# Nanobody design against HypA

The target is hydrogenase maturation factor HypA from Chromatiales.

Target sequence: MHELSVCRALLDRALAVAATHEAASIGRLVVRIGPLSGVEPGLLREAFAIARTGTAAARAELVVQRSAVRVRCERCGAESECPPNRLICSHCGDASTQLTGGDELLLVSVELLAPAGDEAIAR

Starting nanobody, numbered sequentially: QVQLQQSGGGLVQAGGSLRLSCAASGRTDGISATGWFRQAPGKEREFVGGINFRSGKTTYADSVRGRFTISRDDAKATVYLQMNSLKPEDTAVYYCATRFEHTEGHLRFFVIIWGQGTQVTVSS

Here is the predicted structure of the unmutated complex.
């Protein structure tokens, strides 16, 4: 599954960062996904639930931020948002546009939790 | 590689004061903000206050405004939470969290690191 491969790549990077900082665990991963990225958020969440098992991210939350499709019009010069299946200028309606956003898949932040303190208190 | 060490908690009577410390070590020059949070048993973690390192501005939750003050000592890479006029409802585990930007080649993302937590107990 495409989403599982993407998820493993994101998770491997986050786990490497956690190891560098000697973190007890990862609490949260924030990613930003454009509609044209080829990644479905629901499938990514399912893949994350599988991939996090047995890792320092086993209890981590995955937060998905959605970006918009944006284009720059070659006719009028405006930059505007548009539906992913209709890459036309929202200002003048011309179809001669260049994509300026909406195809991204980005790791935005990794939240790292400290060792031991919470576990000692939770008893 | 940034690590946080918290200190300064304990038991205090209502109306008393405590000062919490959040000391950073390692590569601290990329830190952009530090926030204080607290979590009482059975409740969700809540924001208490924070400081932005570039602007120096501090922000406080309504429940603590006028009673709590955040300051920092750049020489010690330490942020403080001064808690005055403490109430029993201030009883919680207090956490500091620090945000910094991680750069890896062309990739930039934020890393948020939490301290270990310190117990504050306010008795009536």
């Amino acid at each position: 599954m495409h989403e599982l491969s993407v998820c493993r790549a994101l998770l491997d990077r986050a786990l490497a960062v956690a190891a560098t900082h000697e973190a007890a665990s990862i609490g949260r991963l924030v990613v930003r996904i454009g509609p044209l990225s080829g990644v479905e958020p629901g499938l990514l969440r399912e893949a994350f639930a599988i991939a996090r098992t047995g890792t320092a991210a086993a209890r981590a939350e995955l937060v998905v931020q959605r970006s918009a499709v944006r284009v720059r019009c070659e006719r009028c010069g405006a930059e505007s948002e548009c539906p992913p299946n209709r890459l036309i200028c929202s200002h003048c309606g011309d179809a001669s546009t260049q994509l300026t956003g909406g195809d991204e898949l980005l790791l935005v932040s990794v939240e790292l939790l400290a060792p031991a303190g919470d576990e000692a208190i939770a008893r | 590689q940034v690590q946080l060490q918290q200190s300064g908690g304990g038991l205090v009577q209502a109306g008393g004061s405590l000062r919490l410390s959040c000391a950073a070590s390692g590569r601290t020059d990329g830190i952009s903000a530090t926030g204080w949070f607290r979590q009482a048993p059975g409740k969700e973690r809540e924001f208490v206050g924070g400081i932005n390192f570039r602007s120096g501005k501090t922000t406080y939750a309504d429940s603590v405004r006028g009673r709590f003050t955040i300051s920092r000592d750049d020489a010690k890479a330490t942020v403080y939470l001064q808690m005055n006029s403490l109430k029993p409802e201030d009883t919680a585990v207090y956490y500091c969290a620090t945000r910094f930007e991680h750069t890896e080649g062309h990739l930039r993302f934020f890393v948020i690191i939490w301290g270990q937590g310190t117990q504050v107990t306010v008795s009536s």

All structures and shifts in binding described here come from a computational assessment of predicted interfaces, not from measurement.

## CDR3 and the target helix

The first candidate makes four changes in the binder's CDR3: asparagine in place of Phe100, phenylalanine in place of His102, tyrosine in place of Phe109 and leucine in place of Ile112. Predicted affinity is far lower than for the starting design, and no reliable pose emerges. Originally, Phe100 rests on target His21, while Phe109 lies among target Arg13, Val17, Leu107, Val108 and Val110. Added polarity may suit these sites poorly, but no single change can be blamed.

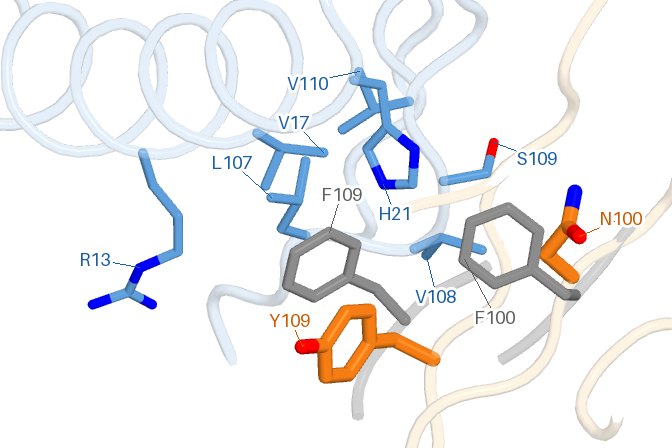
Tyr109 and Asn100 overlaid on the earlier pose near target Arg13, Val17, His21 and Val110, with old side chains gray, new ones orange and target residues blue. These views use one predicted model apiece and draw its polar contacts as dashes; the text follows the consensus of the predictions, so the two can differ.

With only tyrosine in place of binder His102, computed binding goes down. Histidine grazes Val17 on the target helix, and tyrosine makes fuller contact, but binder Phe109 loses target Arg13 and framework Val93 loses target Ile121. The larger ring may disturb neighboring packing.

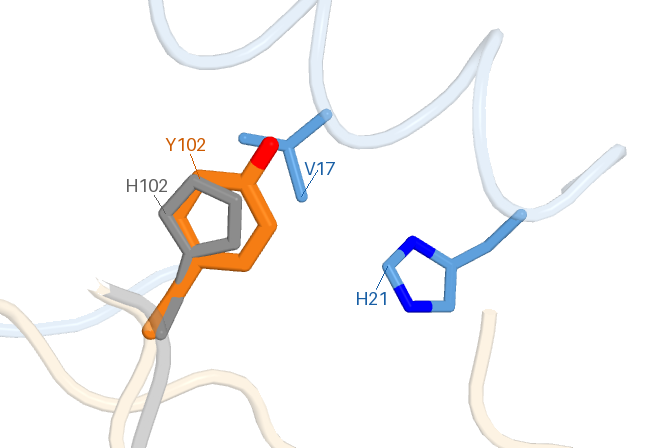
Tyrosine in place of His102, beside target Val17 and His21.

Serine in place of binder His106 leaves predicted affinity about the same. Neither residue holds a lasting contact with the target, which suggests that this CDR3 side chain matters little. The starting design is kept.

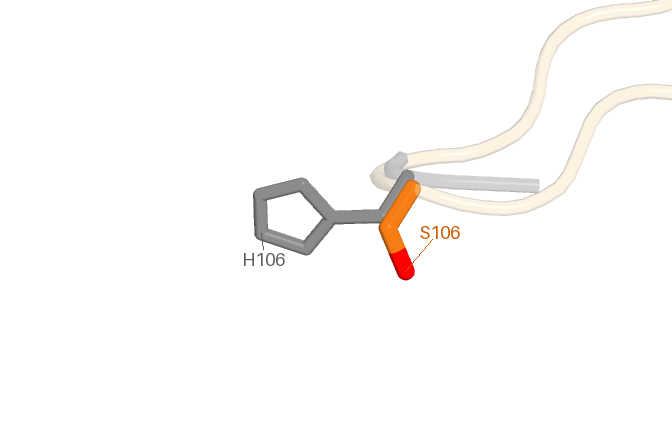
Serine in place of His106, with no target residue close enough to show.

## The paired strands

Phenylalanine in place of binder Ile112 is predicted to diminish binding. Both residues pair with the target strand through backbone hydrogen bonds to Val110 and Leu112, and both lie against target Glu111. The ring also reaches target Ser109, so the local contacts do not explain the decline. Binder Val93 loses target Ile121, but that also happens with the harmless Ser106.

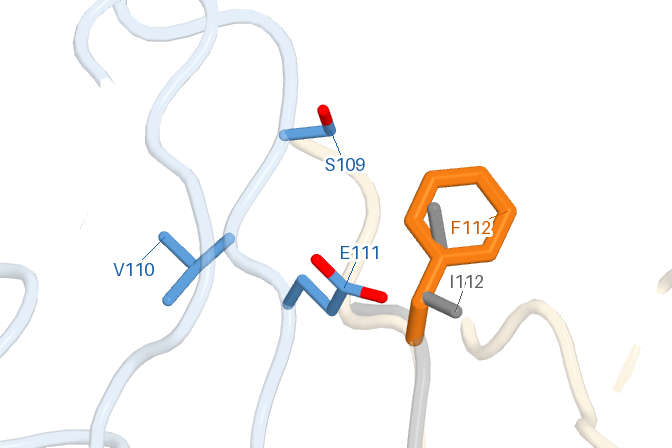
Phenylalanine in place of Ile112, near target Ser109, Val110 and Glu111.

Computed binding holds roughly steady with glutamate in place of binder Ile112. The backbone bonds persist, although the new carboxylate sits near the like charge of target Glu111. Framework Arg45 gains a salt bridge to that same target residue, and binder Gln1 gains a backbone hydrogen bond to target His21, perhaps offsetting the repulsion. The change is not retained.

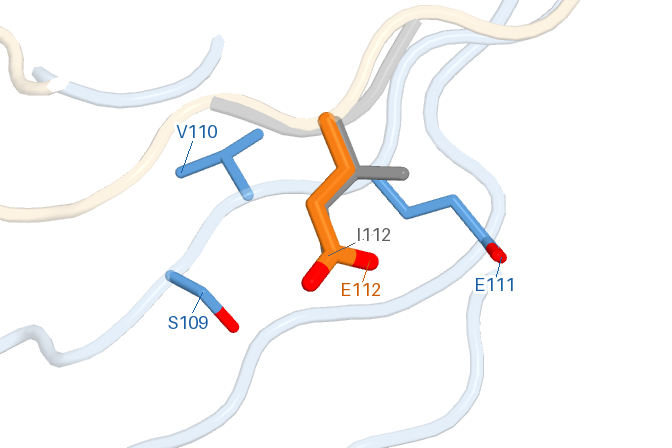
Glutamate in place of Ile112, alongside target Ser109, Val110 and Glu111.

The next candidate has isoleucine in place of Gly30 in CDR1, with serine in place of Phe100, glycine in place of Leu107 and aspartate in place of Phe110 in CDR3. Predicted affinity is essentially unchanged, so the starting design stays. Ser100 gives up target His21, while Asp110 keeps the backbone pairing but leaves target Ser109. Ile30 makes no stable contact, and Gly107, like the leucine, only brushes target Arg13. Gains and losses could be cancelling.

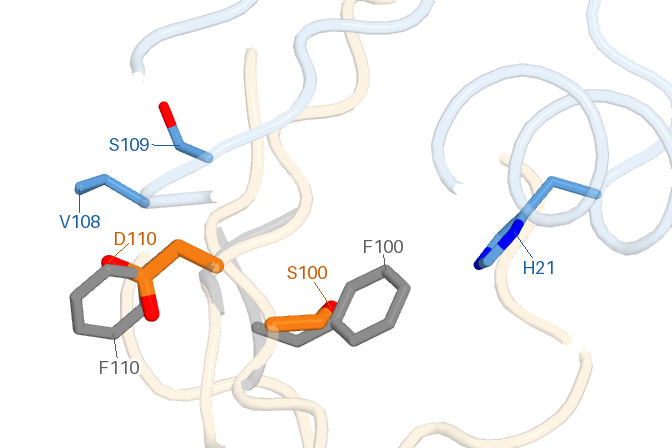
Aspartate in place of Phe110 and serine in place of Phe100, with target His21, Val108 and Ser109.

Another CDR3 combination puts serine in place of both Phe100 and Leu107, phenylalanine in place of Val111 and valine in place of Ile112. It is expected to reduce affinity sharply, and its placement is uncertain. Binder Val111 normally fits between target Val17 and Leu112, where helix meets strand. A phenyl ring may be too large there, though the accompanying changes prevent a firm conclusion.

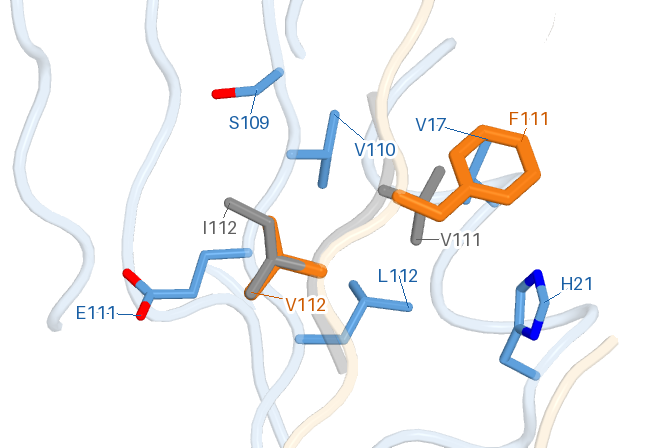
The new Val112 and Phe111 superimposed on the earlier pose, near target Val17, His21, Glu111 and Leu112.

## Around target His21

Threonine in place of binder Ile113, at the end of CDR3, is predicted to diminish binding greatly. Isoleucine contacts target His21 and Leu112, whereas the variant yields no dependable pose. Threonine keeps the branched shape but is smaller and polar, so this site appears to need hydrophobic bulk.

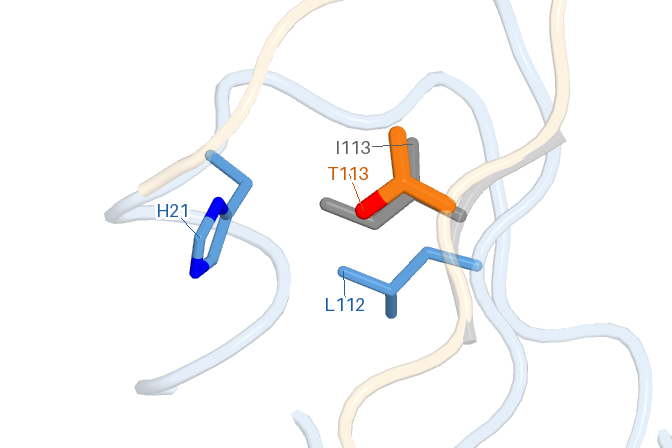
Threonine in place of Ile113, laid onto the earlier pose beside target His21 and Leu112.

This candidate combines leucine in place of Phe53 in CDR2 with serine in place of Phe100, tyrosine in place of His102 and glycine in place of Leu107 in CDR3. Predicted affinity is lower. Position 53 has no stable contact either way. Tyr102 meets target His21 as Ser100 leaves it, and binder positions 107 and 109 both lose touch with target Arg13. The decline resembles that of Tyr102 alone, which may be contributing here.

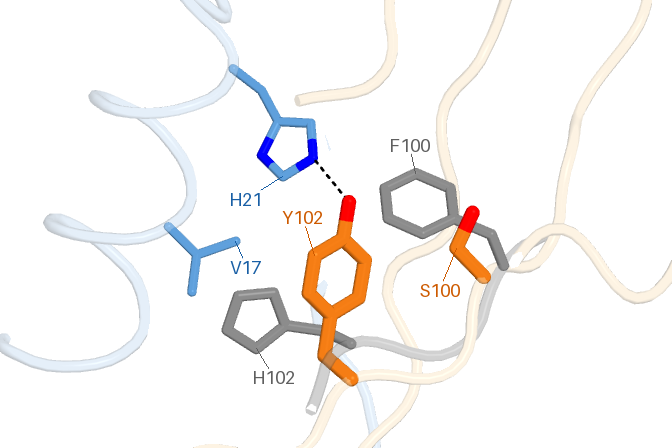
Tyrosine in place of His102 and serine in place of Phe100, by target Val17 and His21.

With proline in place of binder Phe100, computed binding goes down steeply. The ring that lay against target His21 is gone, and the complex cannot be modelled with confidence. Since serine is tolerated here in one combination, proline's restricted backbone and missing amide hydrogen may matter beyond the loss of the ring.

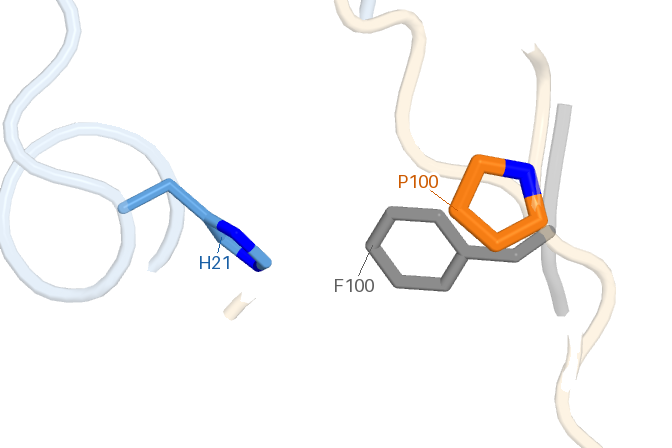
Proline in place of Phe100, overlaid on the earlier pose next to target His21.

## Target Ser109 and the adjoining surface

On its own, aspartate in place of binder Phe110 is predicted to boost binding. Like phenylalanine, it forms backbone hydrogen bonds with target Val108 and Val110 and lies against Ser109, so the contacts offer no clear explanation. A small polar group may suit this apparently exposed face of the strand better than an oily ring. This candidate becomes the best design so far, and Asp110 is carried forward.

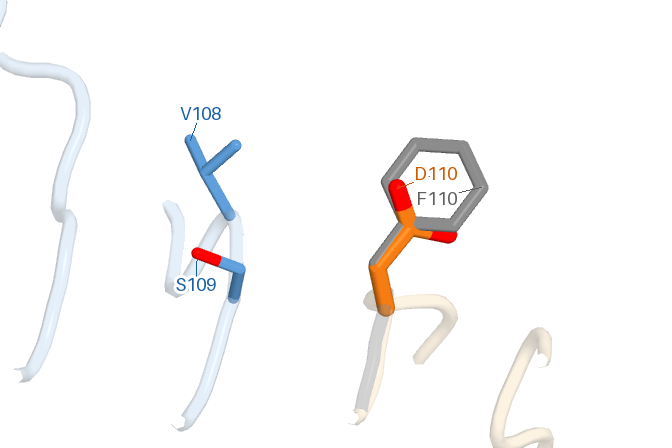
Aspartate in place of Phe110, opposite target Val108 and Ser109.

That design next receives histidine in place of Phe100, valine in place of Leu107, asparagine in place of Asp110 and isoleucine in place of Val111. Predicted affinity is much lower. The binder strand slips: Asn110 pairs with target Val110 and Leu112 instead of Val108 and Val110. Ile111 trades target Val17 for His21, which His100 no longer holds, and Val107 moves from target Arg13 to target Leu107 and Ser109. The shifted register plausibly explains the loss, though its cause is not isolated.

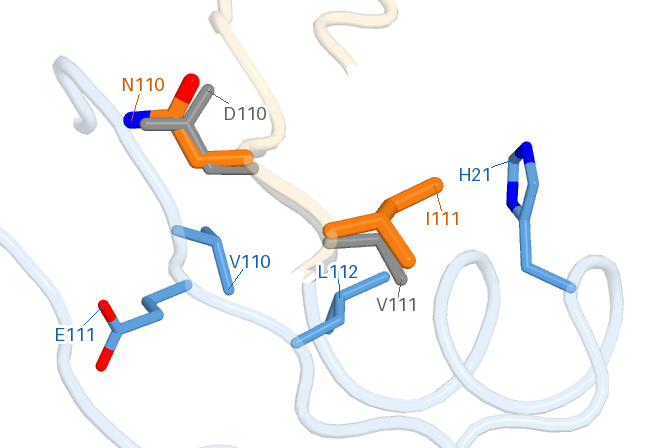
The new Asn110 and Ile111 near target His21, Val110 and Leu112, with the old binder laid onto the new pose.

Tyrosine in place of binder His102, now alongside Asp110, is again expected to reduce affinity. Histidine already sits against target Val17 in this design, and tyrosine does the same. The contacts leave the penalty unexplained, but its recurrence suggests a preference for the smaller ring.

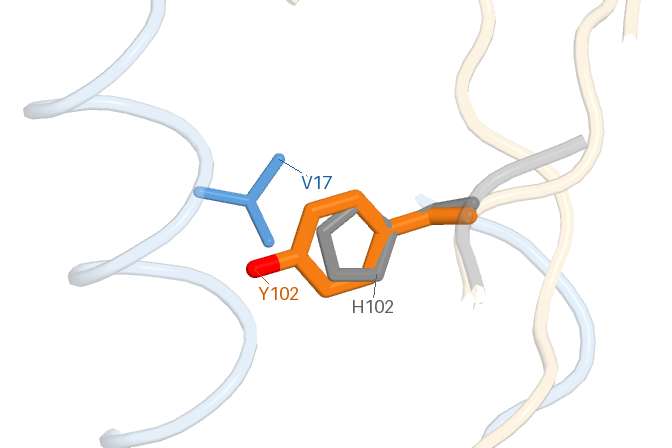
Tyrosine in place of His102, next to target Val17.

Serine in place of binder His106 also returns, with little effect on computed binding. The position still has no consistent partner on the target, and histidine stays.

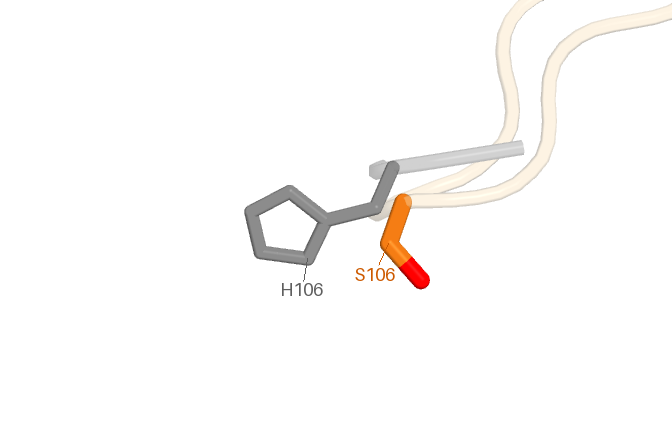
Serine in place of His106, with no target residue within drawing range.

The following candidate carries glutamate in place of Phe100, lysine in place of Arg108, histidine in place of Phe109 and tyrosine in place of Val111, all in CDR3. Computed binding goes far down, with no trustworthy pose. Arg108 only skims target Leu107 beforehand, but the other replaced residues cover target His21 and the hydrophobic surface around Val17, Val110 and Leu112. Greater polarity, or crowding at binder position 111, could undo that fit.

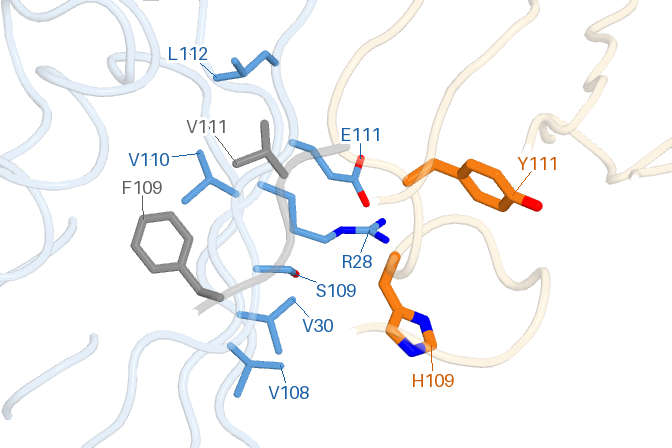
The new His109 and Tyr111 on the earlier pose, with target Arg28, Val30 and the strand from Val108 to Leu112.

## Outer loops and the interface rim

Isoleucine in place of Gly30 and threonine in place of Ser32 in CDR1 come together with leucine in place of Glu101 and proline in place of Arg108 in CDR3. Predicted affinity is higher. The first three positions make no lasting target contact before or after, and Pro108 touches target Leu107 as lightly as arginine does. Nearby, binder Leu107 gains a backbone hydrogen bond to target Arg13, while binder Glu104 loses its salt bridge to it. Proline may stiffen the loop in a useful shape, but the credit belongs to the group. All four changes join Asp110 in the best design so far.

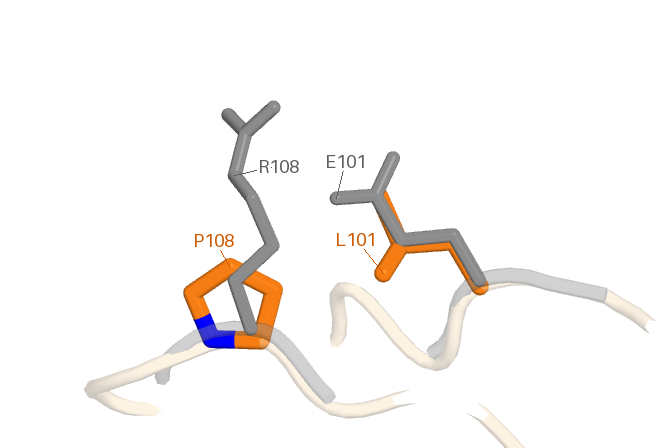
Proline in place of Arg108 and leucine in place of Glu101, with no target residue near enough to draw.

Threonine in place of Ser55 and glycine in place of Lys57 in CDR2, plus serine in place of Phe100 and tyrosine in place of His102 in CDR3, are predicted to diminish binding severely. The CDR2 positions remain without stable contacts. Ser100 releases target His21, and Tyr102 leaves target Val17 to hydrogen-bond with that histidine. The pose shifts, separating binder Val2's packing from target His21, Gln3 from target Glu22, and Ile113 from target Leu112. The new bond apparently cannot repay these losses.

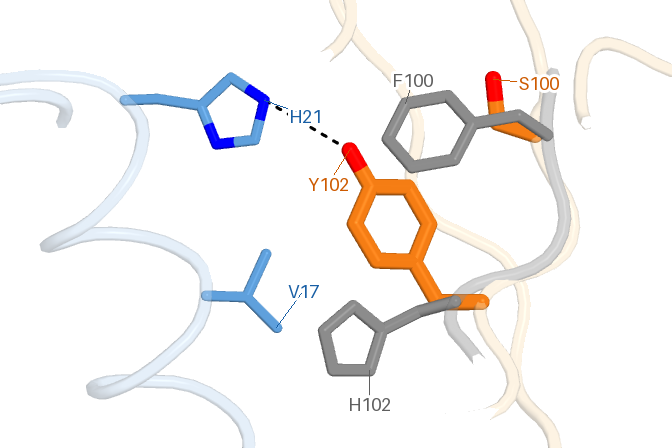
Tyrosine in place of His102 and serine in place of Phe100, near target Val17 and His21.

With glutamate in place of binder Asp110, predicted affinity is about level. The backbone bonds to target Val108 and Val110 remain, as does the contact with Ser109. Either acidic side chain seems to fit, and aspartate is kept.

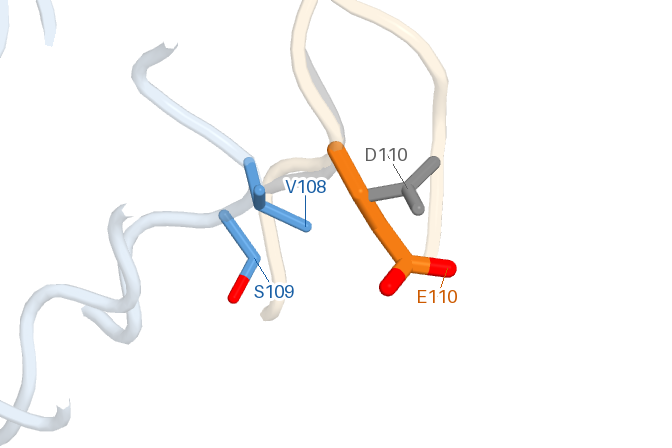
Glutamate in place of Asp110, beside target Val108 and Ser109.

## The interface as a whole

The best design overall carries Ile30, Thr32, Leu101, Pro108 and Asp110. Its predicted affinity is far higher than that of the starting design, and its interface is modelled with moderate confidence.

Final sequence: QVQLQQSGGGLVQAGGSLRLSCAASGRTDIITATGWFRQAPGKEREFVGGINFRSGKTTYADSVRGRFTISRDDAKATVYLQMNSLKPEDTAVYYCATRFLHTEGHLPFDVIIWGQGTQVTVSS

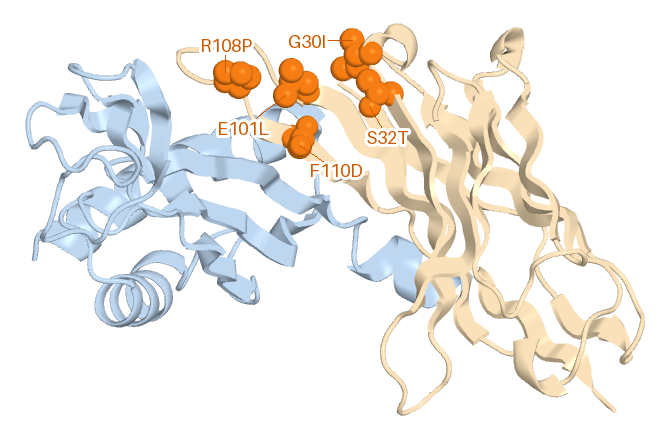
The final complex, with the target pale blue, the binder pale orange and side chains that differ from the start as orange spheres.

The predictions favor a binder that extends the target's sheet, with the backbones of binder residues 110, 112 and 114 paired to target Val108, Val110 and Leu112. Toward the target helix, they favor keeping the binder's hydrophobic Phe109, Val111 and Ile113. The evidence is most direct for Ile113, since the other two change only in combinations. Binder Phe100, Gln1 and Val2 gather around target His21, while His102 rests on target Val17.

On the strand's other face, the predictions prefer an acidic residue to phenylalanine at binder position 110, and isoleucine or glutamate to phenylalanine at 112. Framework Trp114, never varied, hydrogen-bonds to target Glu111. The peripheral set of Ile30, Thr32, Leu101 and Pro108 is favored as a group despite little direct contact.

In the binder, the predictions argue against proline at 100, tyrosine at 102, threonine at 113 and combinations that put an aromatic ring at 111 or shift the strand register. An added contact does not by itself signal higher predicted affinity against this target.